# Designing a minibinder against a DUF4142 protein

The target is a DUF4142 domain-containing protein from Aurantimonas sp. CSK15Z-1.

Target sequence: MFEIQSSKLALDKSQSSDVKKFAQHMVDDHSKAGDGLKQAVKQANDKVEVPAKLDNAHQKMLTRLQGLSGKKFDQAYWRMQRNGHDKTIALFQSYGDGGKDGPVRTFAQKTLPTLKQHREMISTMMHSS

Starting binder: MSEREKELRELARRFLPIKHPEEVYAKIKANEDKDAYLLAFLKKLVRKNASPEEAEKAIALIEAHFEEAKAVYMDFLPAAMVVLMEEIFNN

All structures and binding effects here are predictions from computer-modelled interfaces, not measurements.

## Round 1: Phe89→Ile

What happens when the binder's fifth helix trades a ring for a branched side chain? Phe89→Ile is expected to hurt. Phenylalanine lies against the target's His30, Ala33, Gly34, Leu37 and Phe92, whereas isoleucine loses His30 and Leu37. It probably fills too little of this broad patch, and the starting design remains the template.

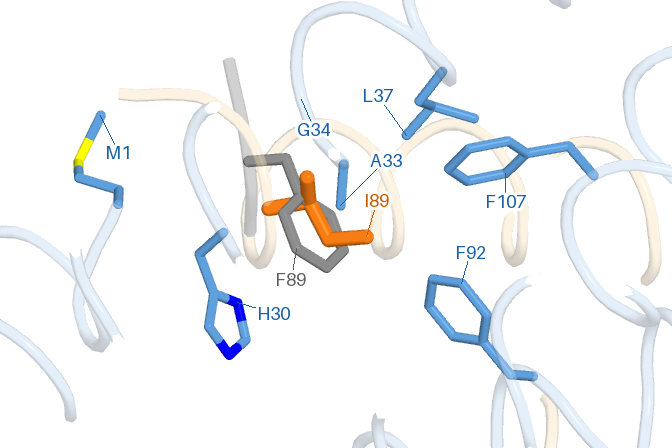
Phe89→Ile near target His30, Leu37 and Phe92, with the old side chain gray, the new one orange and target residues blue. In every panel, a dashed line is a polar contact in that particular model; the text counts only contacts that most of the models share.

## Round 2: Val83→Leu and Asn90→Ile

How does that helix take Val83→Leu together with Asn90→Ile? The pair is predicted to be advantageous and enters the template. Leu83 keeps the target's Val50 but loses Ala52, while Ile90 adds target Leu37 to asparagine's contact with Lys38. Binder Lys29 also gains a salt bridge to target Asp97. Extra nonpolar contact may explain the gain, but neither mutation can be credited alone.

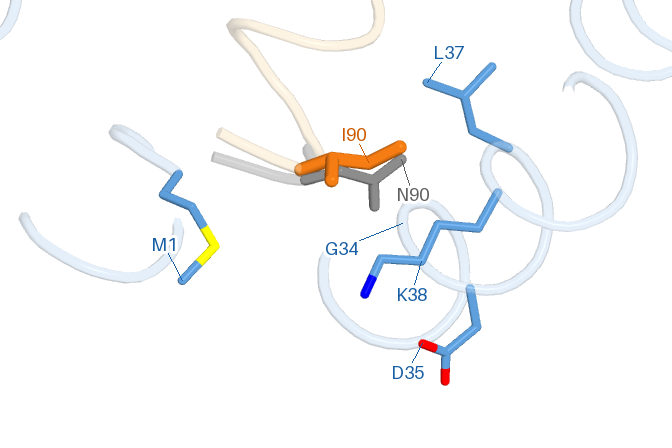
Asn90→Ile beside target Leu37 and Lys38.

## Round 3: Phe76→Glu

What does a negative charge do earlier in the helix? The prediction for Phe76→Glu is damaging, so phenylalanine stays. Its ring rests on the target's Val50 and Pro51, while glutamate finds no lasting partner, and the Lys29 bridge to target Asp97 disappears. This nonpolar stretch of loop probably offers a carboxylate little in exchange for its water.

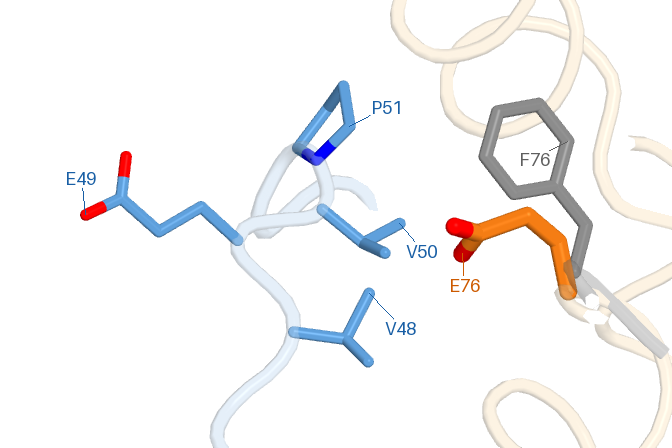
Phe76→Glu by target Val50 and Pro51.

## Round 4: Ile90→Met

Are two nonpolar residues interchangeable at position 90? Ile90→Met is expected to hurt and is dropped. Both touch the target's Leu37 and Lys38, so the contacts do not explain the difference. Flexible methionine may cost more to hold in place.

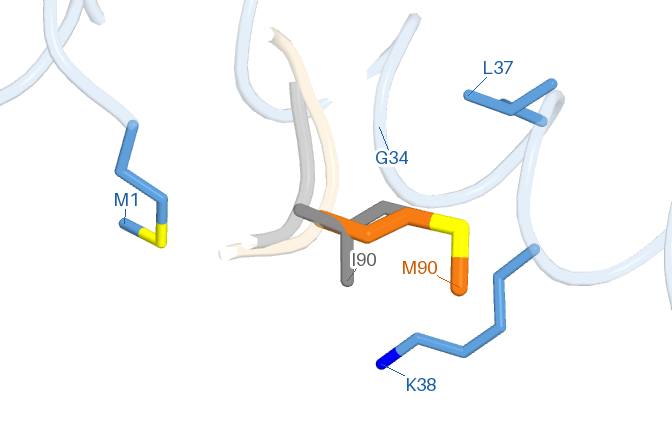
Ile90→Met against target Leu37 and Lys38.

## Round 5: Leu83→Tyr

How does an aromatic ring fare at position 83? Leu83→Tyr is predicted to be damaging, leaving the template unchanged. Tyrosine meets only the target's Val50, as leucine does. Binder Ile18 and Pro78 gain contacts, but Lys19 loses target Asp55 and Leu84 loses target Leu91. The extra bulk may shift the fit.

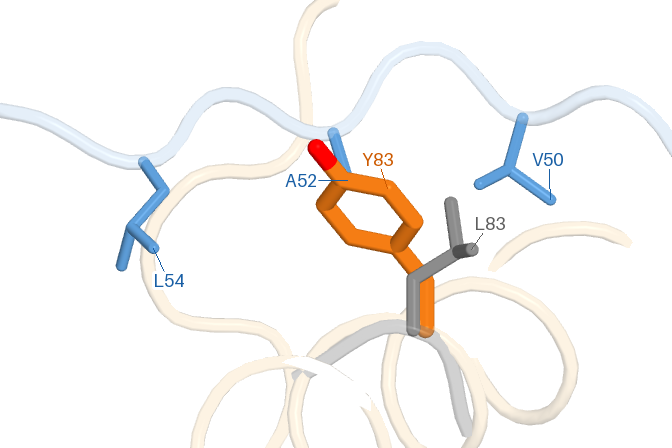
Leu83→Tyr near target Val50, Ala52 and Leu54.

## Round 6: Lys19→Gln

What follows from removing a charge in the loop after the binder's first helix? Lys19→Gln is predicted to be tolerated, with no clear gain, and is not kept. Lysine lies against the target's Asp55, whereas glutamine only grazes Lys53, Leu54 and Asp55. That contact seems to contribute little here.

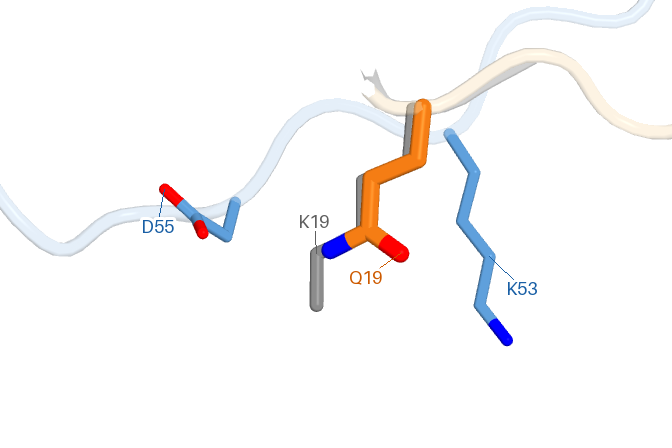
Lys19→Gln near target Lys53 and Asp55.

## Round 7: Phe76→Val and Ile88→Val

What if two side chains in the fifth helix shrink at once? Phe76→Val with Ile88→Val is expected to hurt badly and is discarded. In the template, Phe76 covers the target's Val50 and Pro51, and Ile88 forms a backbone hydrogen bond with target Met1. The mutant cannot be placed reliably on the target. Lost nonpolar bulk and valine's weak helix preference are plausible causes, but the mutations cannot be separated.

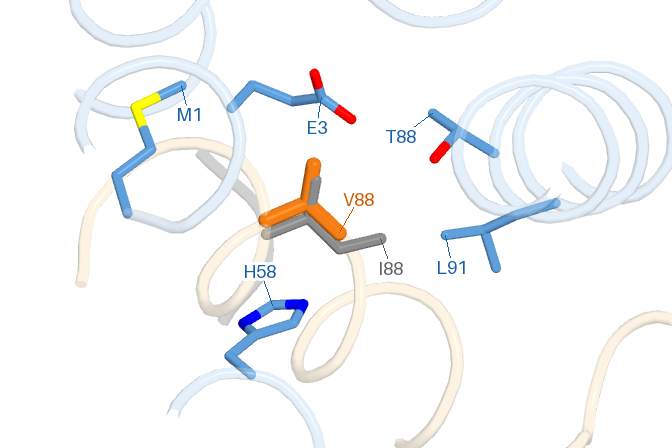
Ile88→Val with target Met1, Thr88 and Leu91.

## Round 8: Glu86→Met and Glu87→Met

How does the helix respond when neighbouring acids turn nonpolar? Glu86→Met with Glu87→Met is predicted to be severely damaging, and both glutamates stay. Glu86 touches the target's Val41, and Glu87 brushes target Met1 and Leu54. Such neighbours might seem to suit methionine, yet no dependable binding arrangement emerges. The template's contacts do not say why, or which mutation is responsible.

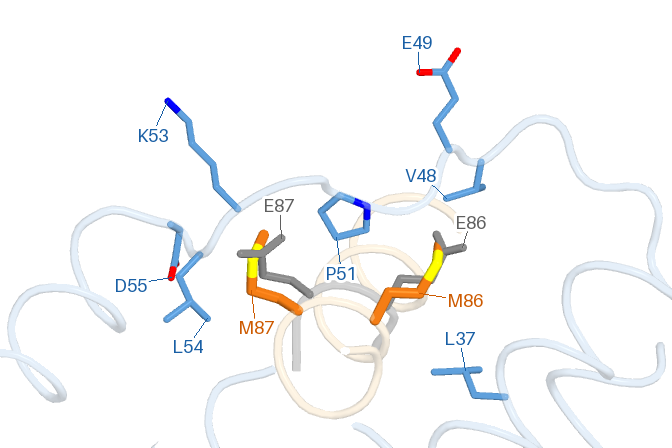
Glu86→Met and Glu87→Met with target Leu37, Val48 and Leu54.

## Round 9: Leu83→Trp

What does the largest side chain do at position 83? Leu83→Trp is expected to hurt, so leucine remains. Tryptophan keeps the target's Val50 and adds Leu54, but touching more does not mean fitting better. Taken with tyrosine, this suggests that large rings suit the site poorly.

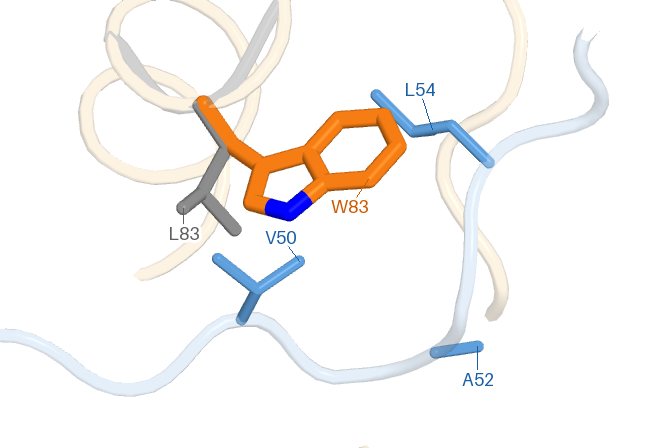
Leu83→Trp beside target Val50 and Leu54.

## Round 10: His20→Asp

What comes of placing an acid in the binder's first loop? His20→Asp is expected to help and joins the template. Histidine only skims the target's Asp55, whereas aspartate forms a salt bridge with target Lys87, as binder Glu22 now does too. Pairing these opposite charges probably outweighs the contact that binder Phe89 loses with target Leu37.

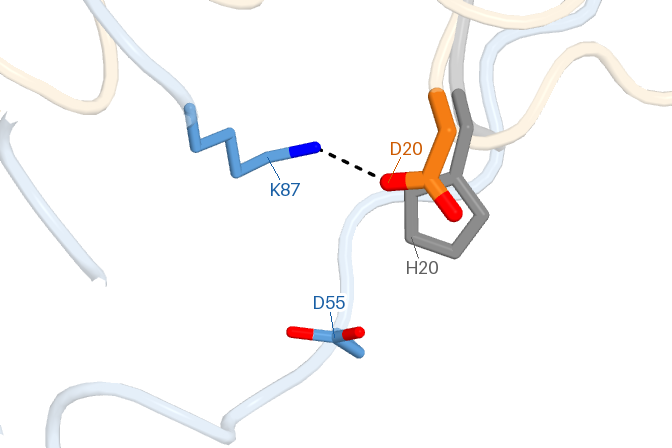
His20→Asp with target Asp55 and Lys87.

## Round 11: Leu84→Tyr

How does tyrosine fare at position 84 of the fifth helix? Leu84→Tyr is predicted to make little difference and is not carried forward. Tyrosine keeps leucine's contact with the target's Leu91, adds Leu54 and hydrogen-bonds to the backbone of Lys53. Meanwhile, binder Lys19 loses the salt bridge it makes to target Asp55 in this template, so gains and losses may cancel.

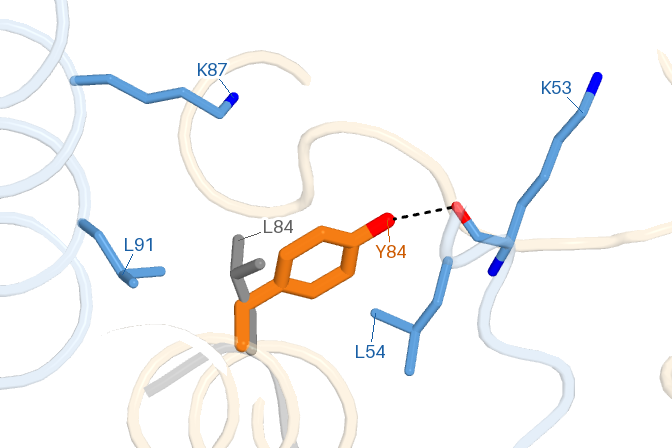
Leu84→Tyr among target Lys53, Leu54 and Leu91.

## Round 12: Phe76→Trp

What about a bigger aromatic at position 76? Phe76→Trp is predicted to be damaging and is set aside. Phenylalanine now spans the target's Val48, Val50 and Pro51, while tryptophan reaches only Pro51. Although binder Glu22 gains a hydrogen bond involving the backbone at target Ser94, the larger ring seems to match the loop less well.

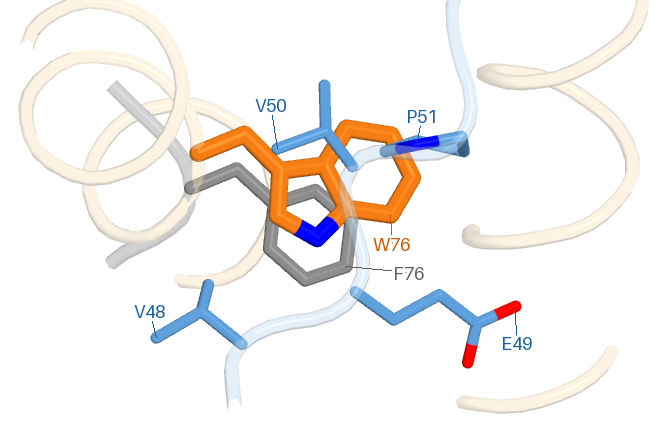
Phe76→Trp along target Val48, Val50 and Pro51.

## Round 13: Leu11→Phe

What happens when the binder's first helix gains a ring? Leu11→Phe is expected to hurt greatly, and the template stands. Neither residue makes a persistent target contact, and binder Leu83 even gains target Leu54, so the interface does not explain the loss. The ring may disturb the binder's own packing.

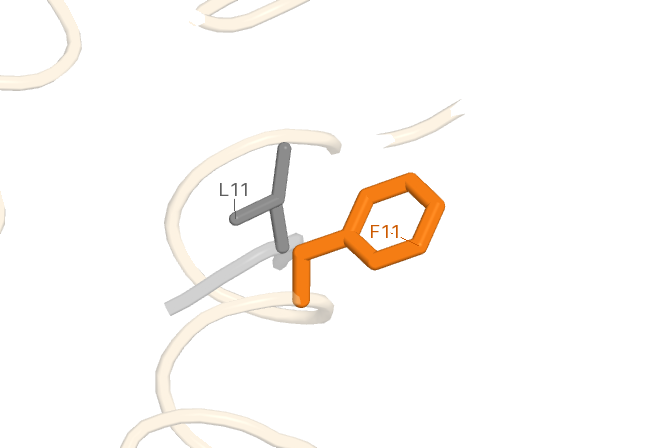
Leu11→Phe, with no target residue close enough to draw.

## Round 14: Ala80→Gly and Asn91→His

What is the effect of Ala80→Gly in the fifth helix plus Asn91→His at the binder's tip? The predicted damage is severe, and neither is kept. Ala80 only grazes the target's Val50, and Asn91 its Met1, yet the mutant has no trustworthy placement. Glycine could loosen the helix that carries most of the interface, though histidine may also contribute.

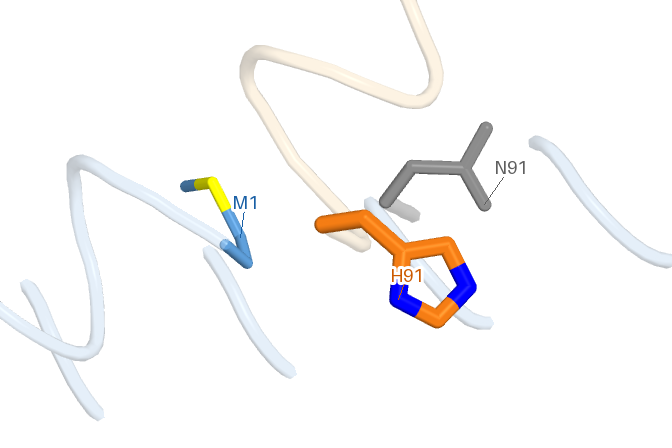
Asn91→His near target Met1.

## Round 15: Pro78→Arg

How does a long, charged side chain compare with proline in the fifth helix? Pro78→Arg is predicted to be advantageous, giving a new template. Proline touches the target's Tyr95, whereas arginine lies along target Gly99 and Lys100 and hydrogen-bonds to the backbone of Gly98. Binder Glu22 gains the hydrogen bond with target Ser94, while Ile18 loses a backbone bond to target Lys53. Arginine's reach and hydrogen-bond donors probably suit this glycine-rich loop, and removing proline may steady the helix.

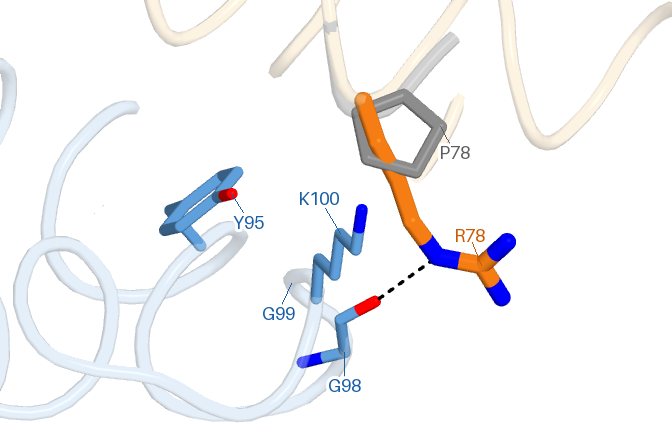
Pro78→Arg with target Tyr95, Gly98, Gly99 and Lys100.

## Round 16: Ala80→Lys

And what does a positive charge do at position 80? Ala80→Lys is predicted to be tolerated without clear benefit, so alanine stays. Alanine brushes the target's Val50 and Leu54, and lysine just skims Pro51, suggesting a position at the rim. The Lys19 bridge to target Asp55 is lost, again with little overall effect.

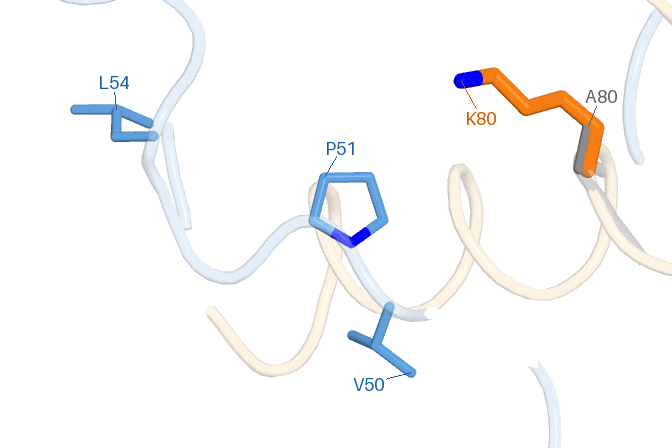
Ala80→Lys near target Val50, Pro51 and Leu54.

## Round 17: Glu86→Val and Phe89→Asn

What if one helix position turns nonpolar and another polar? Glu86→Val with Phe89→Asn is expected to hurt badly and is rejected. The binder sits differently, with Val86 meeting the target's Leu37 and Phe107 instead of Val41. Phe89 covers target His30, Ala33, Thr88 and Phe92, but Asn89 only grazes Met1. Losing the ring is a likely cause, given round 1, though valine's share is unknown.

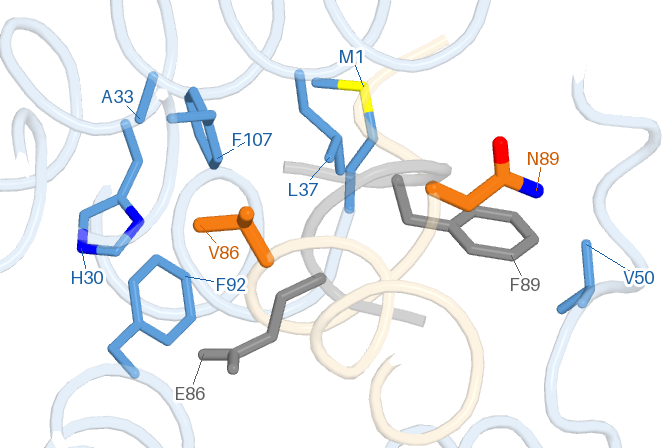
Glu86→Val and Phe89→Asn near target His30, Leu37, Phe92 and Phe107, with the old binder laid onto the new pose.

## What this target wants from a binder

The best design carries His20→Asp, Pro78→Arg, Val83→Leu and Asn90→Ile. Its interface is modelled with confidence, and it is predicted to be far better than the start.

Final binder: MSEREKELRELARRFLPIKDPEEVYAKIKANEDKDAYLLAFLKKLVRKNASPEEAEKAIALIEAHFEEAKAVYMDFLRAAMVLLMEEIFIN

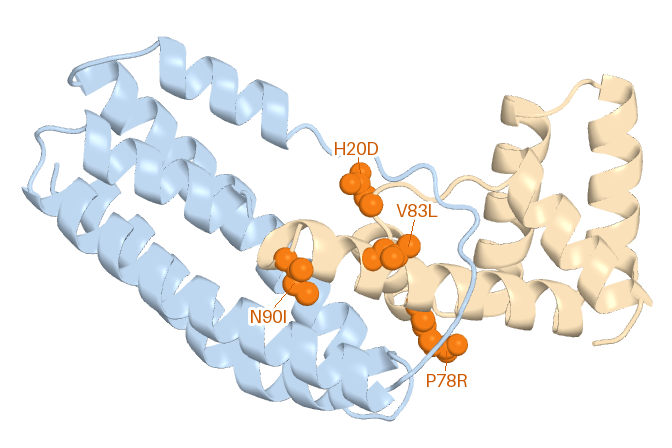
The final complex, with the target pale blue, the binder pale orange and side chains that differ from the start as orange spheres.

The predictions favor a nonpolar helix face with well-matched side chains: Phe89 against target His30 and Phe92, Phe76 and Leu83 on the target's Val50–Pro51 loop, and Ile90 by target Leu37 and Lys38. Binder Met81, Val82 and Met85 cover the patch around target Leu91 and Tyr95, though they are never mutated here.

Around that face, they favor polar groups with specific partners: acids at binder positions 20 and 22 for target Lys87, and arginine at 78 for the backbone of target Gly98. Binder positions 19, 80 and 84 each tolerate the one substitution tried alone.

They disfavor large rings at binder position 83, glutamate or tryptophan at 76, isoleucine at 89, methionine at 90 and phenylalanine at 11. Replacing Glu86 or Ile88, or putting glycine at 80, also looks risky, though that evidence comes only from paired mutations.